# Editing a nanobody against an Arsenicicoccus DUF6504 protein

Target, a DUF6504 domain-containing protein from Arsenicicoccus: MRRCEDTIEVRYELRQEGRPVQFIWRGRLYDVRSVVDHWRERRPWWREVPDTRSITPADLEEEVWRVEAAPGRSGSLGVYDLAVRGSRWQLVRLSD

Starting nanobody (VHH): EVQLQASGGGLVQPGGSLRLSCAASGITLSLYSVSWYRQAPGKQREVVATIDSEGNIFYQDSVEGRFTISRDMAKNTVYLQMNSLKPEDTAVYFCNAFSWDNPEADYWGQGTQVTVSS

Predicted complex (target, then binder):
Amino acid sequence: MRRCEDTIEVRYELRQEGRPVQFIWRGRLYDVRSVVDHWRERRPWWREVPDTRSITPADLEEEVWRVEAAPGRSGSLGVYDLAVRGSRWQLVRLSD
Amino acid sequence: EVQLQASGGGLVQPGGSLRLSCAASGITLSLYSVSWYRQAPGKQREVVATIDSEGNIFYQDSVEGRFTISRDMAKNTVYLQMNSLKPEDTAVYFCNAFSWDNPEADYWGQGTQVTVSS
């Protein structure tokens, strides 16, 4: 899978533990077709943000959702890793 | 009580046009994102178009250039203008008001049937 660090907007469902259902990436609307996997990852903080005064163990971890999604019915189905920390989502890896 | 009502569906020939309306009461739609979804029989519901609270507009690939989402803040209504309709656009269309920041704000209306057939 290719690496990416794009901030995205993700619609998710509370009733299903925050499962993503839809996202906006590079101005395109993506429909989540399935969730492949869901796990936690440690983020390499030293590459992202120089401000270390507020870092806790929770600040170094984020939830990752691996999803199959497409920008339309006839669009290519791809695999996307959507990472979330707090209310902030990023697309971190993809295979389209 | 929050209510969304989708209307404007019907039977139309391929190449025809329809305009769907989603009227809301109990919320101010301009404070939310609004999506149009569609669901054909036996298929998973899919998102078609979204307009966010800032007025940014996004379409799924299969409808871009044919469908136009818009809103009228005075009438608390969101529209979907559907041009160049194809048989594959046949579905029940639903409107949904939601917030990216507050997933508890998630309101669905009853659907309106769109049928594209010769």

The site is a surface of strands and adjoining loops. Target R11 meets binder Y37, N96, F98, W100 and D106, while target Q22 hydrogen-bonds to binder Y37 and T50. Target Y12, L14 and I24 offer nonpolar surface to the CDRs, and framework residues E46 and D61 form salt bridges with target R73 and R28, respectively.

All structures here are computed models, so the outcomes are predictions rather than measurements. Numbering runs sequentially along each chain, without an antibody scheme. Every step edits the binder, starting from the best design so far, and is compared with that design.

## Step 1: T50Y + F58Y + P103H

In CDR2, T50 hydrogen-bonds to target Q22 and F58 lies against target I24 and G27. In CDR3, P103 rests on target Y12 and L14. The variant ranks far worse, with no reliable placement on the target. Tyrosine may be too bulky at 50, though the edits cannot be separated.

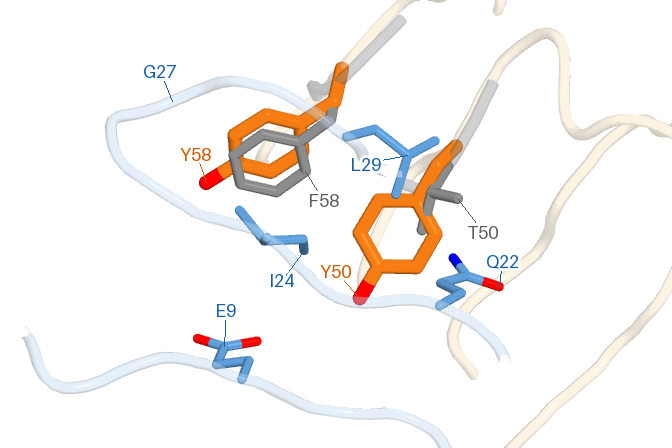
F58Y and T50Y near target Q22, I24 and G27, with old side chains gray, new ones orange and target residues blue. The close-ups each come from a single predicted structure, whose polar contacts are dashed; some don't hold up in repeat predictions, and the text doesn't count them.

## Step 2: F58Y + N96G + D106K

F58 covers target I24 and G27, while CDR3 holds target R11 through a hydrogen bond from N96 and a salt bridge from D106. The modelled interface deteriorates sharply, leaving the new contacts uncertain. Plausibly, the arginine loses its polar partners and faces a repelling lysine.

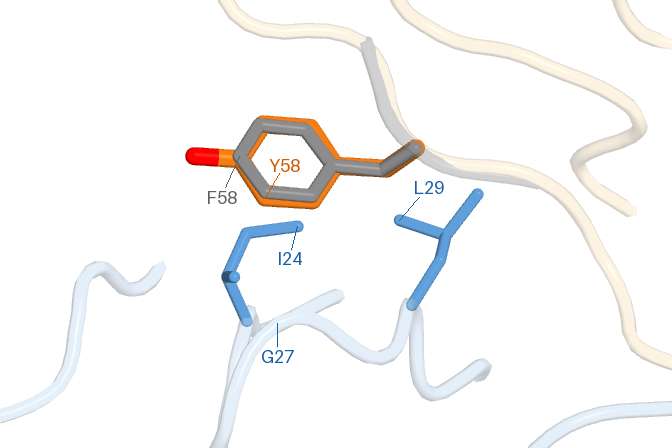
F58Y beside target I24, G27 and L29, overlaid on the earlier pose.

## Step 3: S35L + T50A + F98V

S35 in CDR1 grazes target Q22, T50 hydrogen-bonds to it, and F98 leans on target R11. This combination ranks worse and cannot be placed with confidence. Removing hydroxyls near the glutamine and a ring beside the arginine could both contribute.

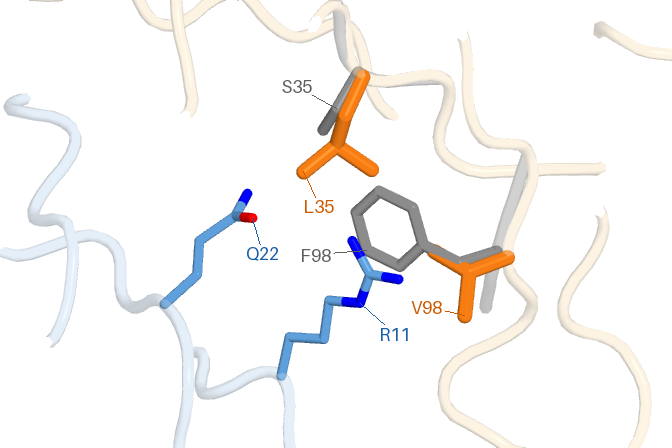
F98V and S35L near target R11 and Q22, overlaid on the earlier pose.

## Step 4: F58Y + S99D

F58 contacts target I24 and G27, whereas S99 in CDR3 has no lasting target contact. The result ranks worse. No dependable binding geometry emerges, and the contacts do not explain the loss.

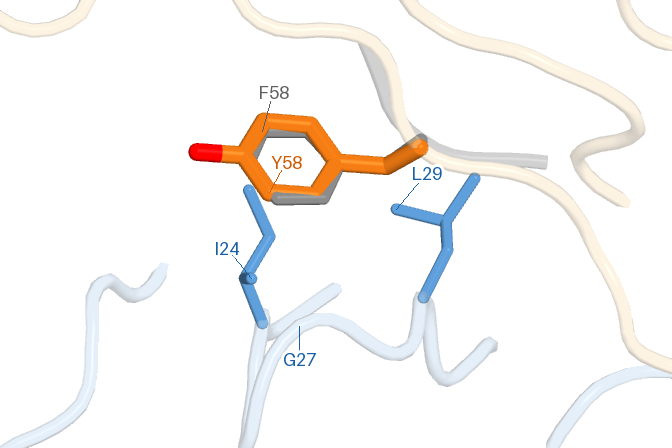
F58Y with target I24, G27 and L29.

## Step 5: Y59F + P103F + D106L

Y59 in CDR2 brushes target L29, P103 sits against target Y12 and L14, and D106 pairs with target R11. The modelled interface deteriorates, and the binder's position is unresolved. Leucine cannot replace aspartate in a salt bridge, which is one likely cost.

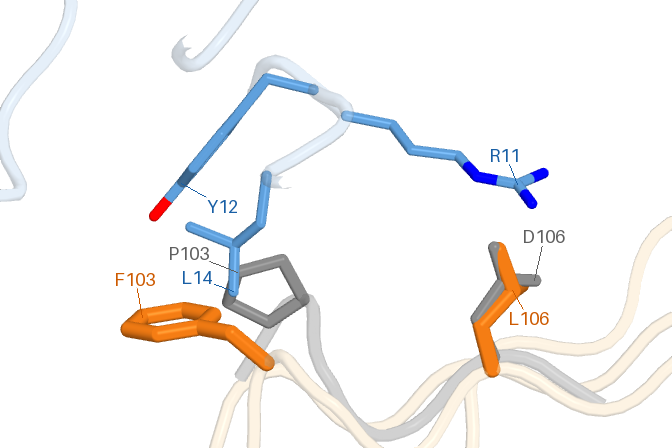
P103F and D106L near target R11, Y12 and L14, overlaid on the earlier pose.

## Step 6: F98Q + W100K + E104T

Within CDR3, F98 meets target R11, W100 spans target E9, V10, R11, Q22 and I24, and E104 touches target L14. The design ranks worse, without a trustworthy pose. Flexible polar side chains probably cover these strands less well than aromatic rings.

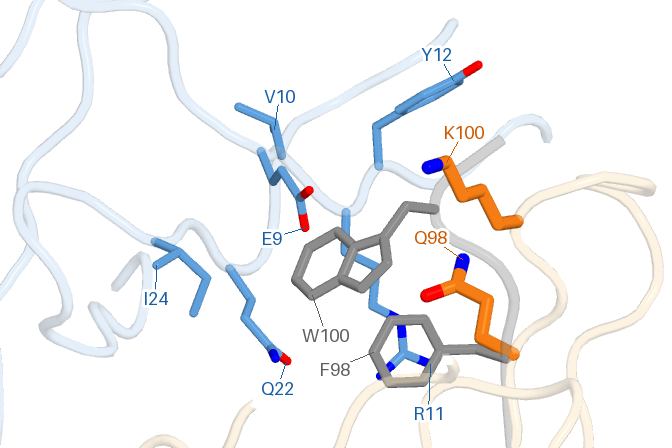
W100K and F98Q near target E9, R11 and I24, overlaid on the earlier pose.

## Step 7: N96E + F98E + D106W

All three original residues engage target R11: N96 by hydrogen bond, F98 by packing and D106 by salt bridge. A large deterioration of the modelled interface follows, with no clear placement. New acids near an arginine apparently cannot make up for dismantling its existing surroundings.

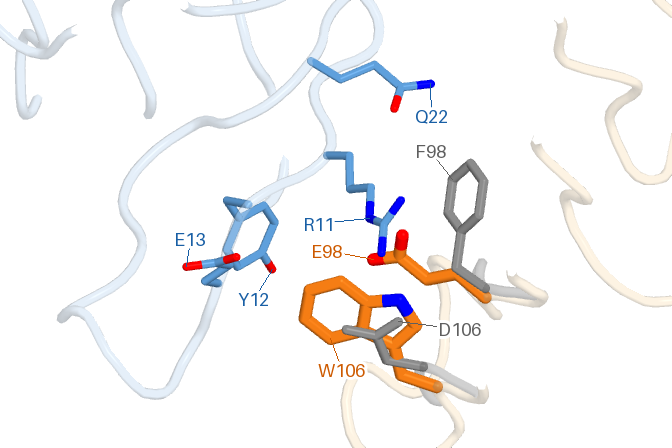
D106W and F98E near target R11, Y12 and E13, overlaid on the earlier pose.

## Step 8: N56T + E104R

N56 in CDR2 makes no consistent target contact, and E104 lies against target L14. The pair ranks far worse, and its contacts cannot be assigned. Reversing a charge may be unfavorable at this arginine-rich site, but the old contacts alone do not explain so large a drop.

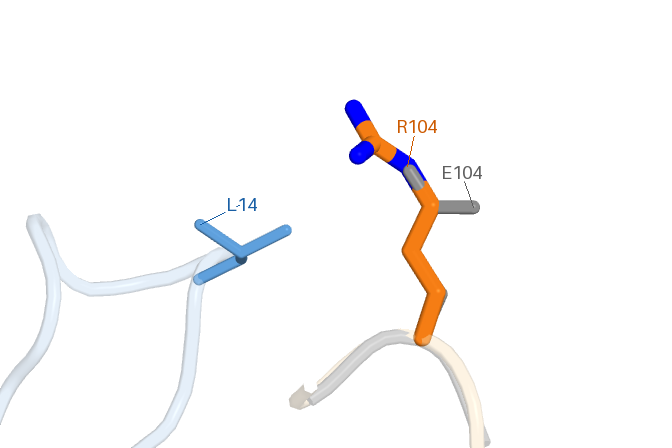
E104R beside target L14.

## Step 9: F58Y + W100F

F58 rests on target I24 and G27, and W100 stretches across target E9, V10, R11, Q22 and I24. The variant ranks better, and both edits are carried forward.

Y58 keeps the same partners. F100 retains those of tryptophan except target Q22. A smaller hydrophobic ring may fit the strand more comfortably, though neither edit is tested alone. Since F58Y also appears in steps 1, 2 and 4, those losses probably owe more to its companions.

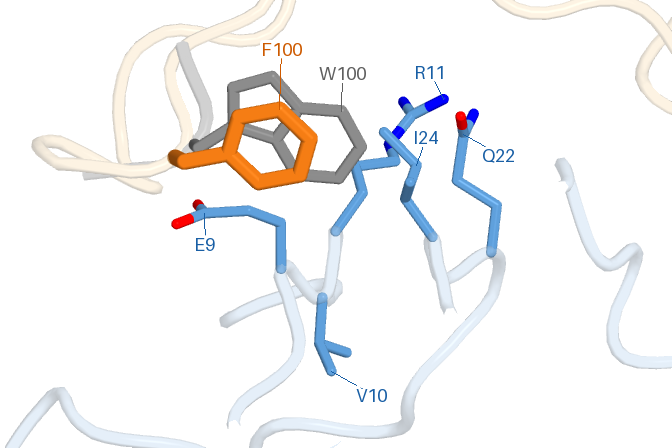
W100F among target E9, V10, R11, Q22 and I24.

## Step 10: S35T + F100H + D106Q

S35 now hydrogen-bonds to target Q22, and F100 covers target E9 to R11 and I24. D106 pairs with target R11 but sits near the similarly charged target E13. The modelled interface deteriorates greatly, with no settled pose. Losing the salt bridge and making the ring more polar may outweigh any relief of repulsion.

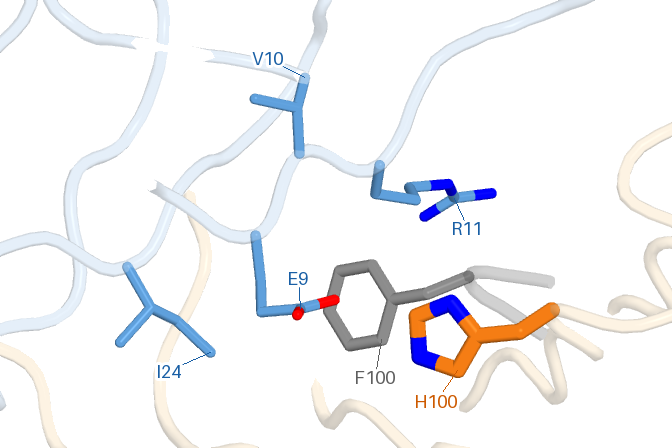
F100H near target E9, V10, R11 and I24, overlaid on the earlier pose.

## Step 11: Y58F + F98L + P103R

Y58 contacts target I24 and G27, F98 target R11, and P103 target Y12 and L14. Together the edits rank far worse, and the docking is uncertain. Leucine lacks a flat face to lay against arginine, and a long charged residue at 103 may suit its nonpolar neighbors poorly.

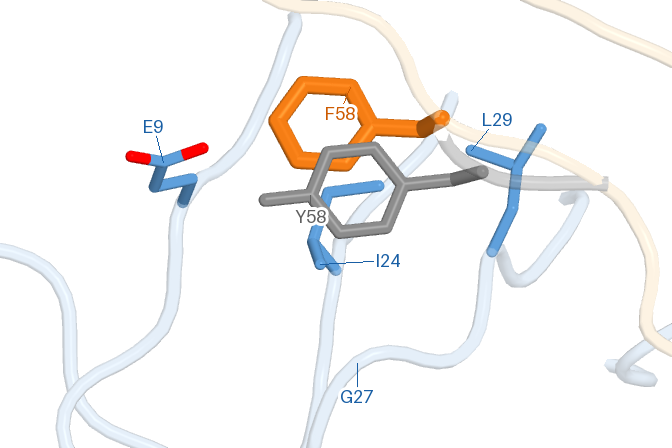
Y58F with target E9, I24, G27 and L29.

## Step 12: L31P + S99P + D101N

Neither L31 in CDR1 nor S99 and D101 in CDR3 touch the target consistently. The modelled interface improves, making this the best design so far.

The prolines make no steady contact either, but N101 hydrogen-bonds to target E9 and the backbone of target V10, and rests against target W89. Its own backbone bonds to target Y12 and the V10 backbone. Binder F100 also gains contact with target Q22.

A neutral amide can donate hydrogen bonds where aspartate would likely be repelled by target E9. The prolines may help by stiffening their loops, so the gain cannot be assigned to one edit.

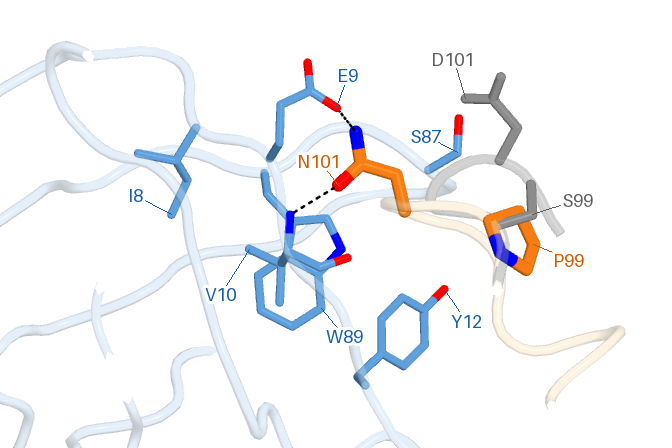
D101N and S99P near target E9, V10, Y12 and W89, with the old binder overlaid on the new pose.

## Step 13: T50Q + F98E + P103Y

T50 bonds to target Q22, F98 flanks target R11, and P103 meets target Y12 and L14. This set ranks far worse and yields no convincing pose. Larger residues at 50 and 103 may crowd the surface, while glutamate gives up the ring at 98.

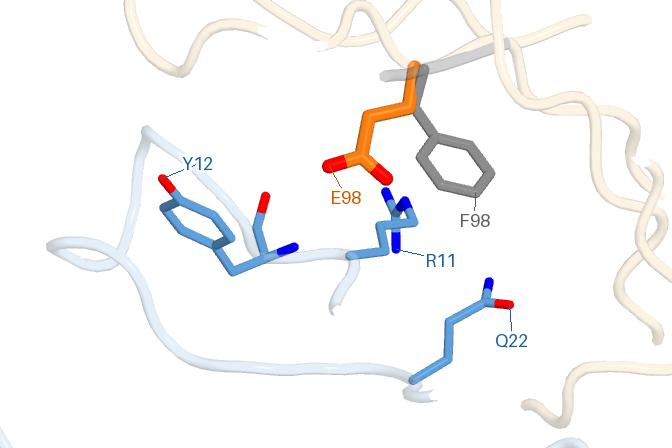
F98E near target R11, Y12 and Q22, overlaid on the earlier pose.

## Step 14: T50S + N96Y

T50 and N96 hydrogen-bond to target Q22 and R11, respectively. The modelled interface deteriorates severely, and no new contacts can be trusted. Serine keeps a hydroxyl, so the bulky tyrosine is the more obvious suspect, although threonine's methyl group could matter too.

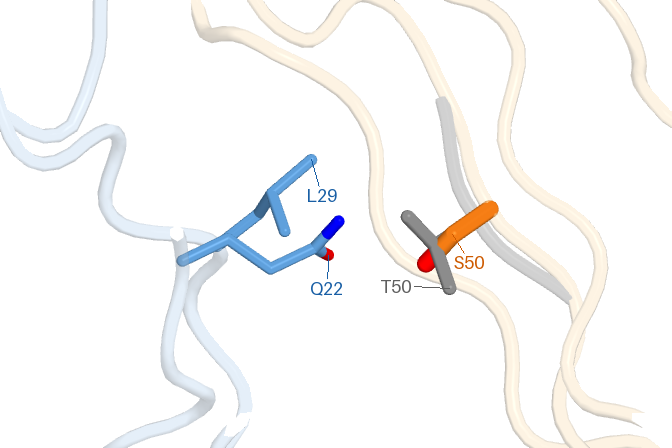
T50S near target Q22 and L29, overlaid on the earlier pose.

## Step 15: N101M + P103T

N101 bonds to target E9, V10 and Y12 and touches target W89, while P103 lies on target Y12 and L14. The variant ranks far worse.

M101 only skims target Y12, and T103 hardly reaches target L14. Target R11 loses its bonds to binder Y37 and N96 and finds binder S33 instead. Target E9 loses binder F100 and sits near the acidic binder D52, while binder N102 settles against target Y12. Such widespread change suggests that the binder shifts once CDR3 loses its hold on the strand.

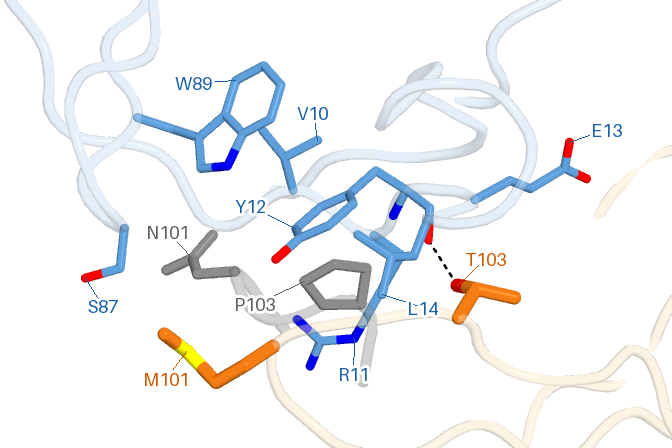
N101M and P103T with target V10, Y12, L14 and W89.

## Step 16: F98W + N101K

F98 lies alongside target R11, and N101 ties CDR3 to target E9, V10 and Y12. Here the modelled interface deteriorates markedly.

W98 still contacts target R11, joined by binder W108, but K101 finds no stable partner. F100 loses target V10, R11 and Q22, and binder D52 approaches the like charge of target E9. Lysine could in principle pair with that glutamate, yet it seems unable to reproduce the short amide's geometry.

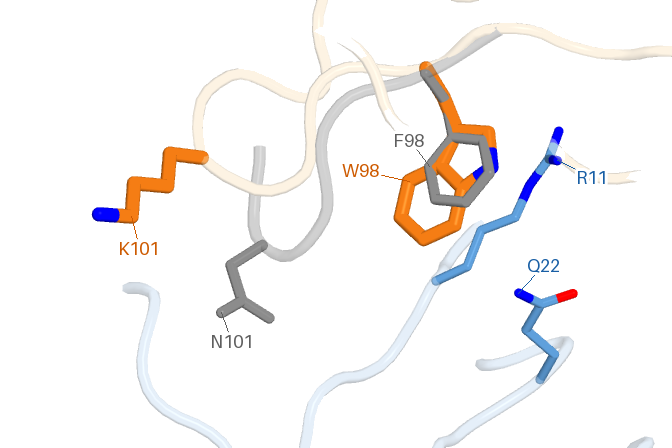
N101K and F98W with target R11 and Q22, the old binder overlaid on the new pose.

## Step 17: Y58F + F98E

Y58 sits over target I24 and G27, and F98 against target R11. The result ranks far worse, with its orientation in doubt. Phenylalanine at 58 makes the same contacts in the starting design, so losing the ring at 98 is the likelier cause.

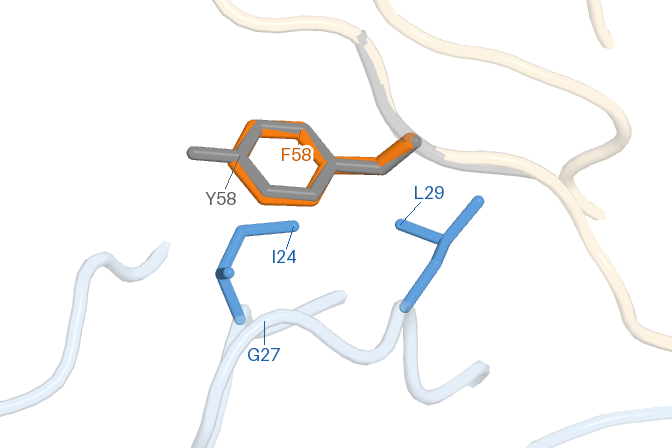
Y58F near target I24, G27 and L29, overlaid on the earlier pose.

## Step 18: T50S + N101I + P103H

T50 bonds to target Q22, N101 to target E9, V10 and Y12, and P103 touches target Y12 and L14. The modelled interface deteriorates steeply, and no credible pose remains. Isoleucine has no side-chain hydrogen bonds to offer, which may compound changes at the other positions.

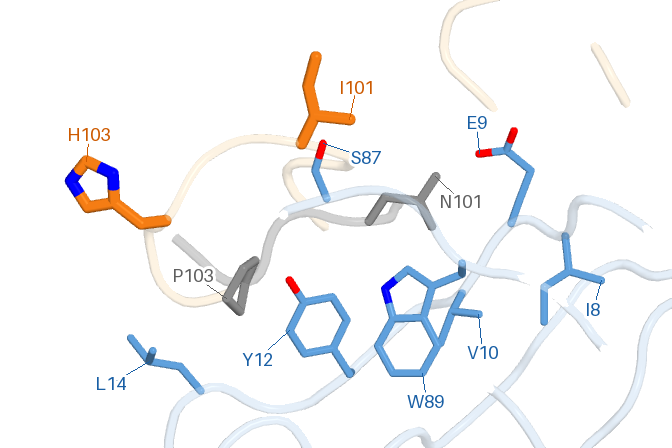
N101I and P103H near target E9, V10, Y12 and L14, overlaid on the earlier pose.

## Step 19: Y59F + N101T + N102R

Y59 and N102 lightly touch target L29 and Y12, respectively, while N101 bonds to target E9, V10 and Y12. This design ranks far worse.

F59 still grazes target L29, but T101 and R102 hold no lasting contact. F100 loses target Q22 and I24, and binder D52 again nears target E9. Being small and polar may not be enough at 101, although the added arginine could also disturb the loop.

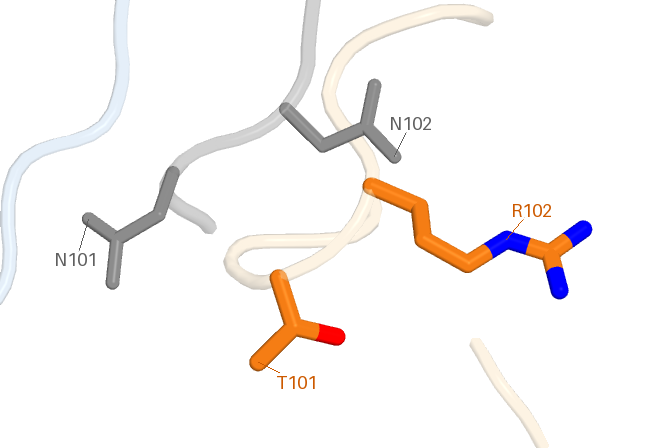
N101T and N102R, with the old binder overlaid on the new pose and no target residue close enough to draw.

## The resulting design

The overall best is the design from step 12, carrying L31P + F58Y + S99P + W100F + D101N. It ranks far better than the start, and its interface is predicted with moderate confidence.

Final sequence: EVQLQASGGGLVQPGGSLRLSCAASGITLSPYSVSWYRQAPGKQREVVATIDSEGNIYYQDSVEGRFTISRDMAKNTVYLQMNSLKPEDTAVYFCNAFPFNNPEADYWGQGTQVTVSS

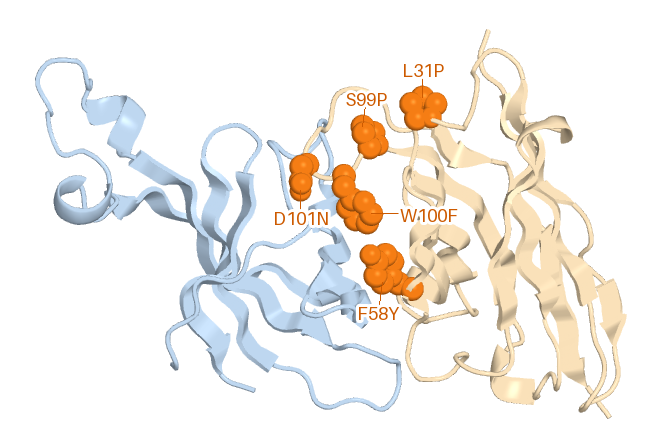
The whole final complex, with the target pale blue, the binder pale orange and side chains that differ from the start as orange spheres.

## What this target wants from a binder

The predictions favor a CDR3 that lies closely along target E9 to Y12: a compact hydrophobic ring at binder position 100, asparagine at 101 to hydrogen-bond with the strand, and proline at 103 against target Y12 and L14. Around target R11, they favor aromatic F98, hydrogen bonds from Y37 and N96, and an acid at 106.

Elsewhere, the favored design offers small hydroxyl side chains at 35 and 50 to target Q22, and a ring at 58 to target I24 and G27. The framework contributes too, though these contacts go untested: V47 rests on target Q22, L29 and D31, E46 pairs with target R33 and R73, and D61 with target R28.

Because edits always come in groups, preferences at single positions remain inferences. With that caution, the predictions argue against trading the ring at 98 for an acid, removing the charge at 106, enlarging 50 or 96, replacing N101 or P103, or adding positive charge to CDR3.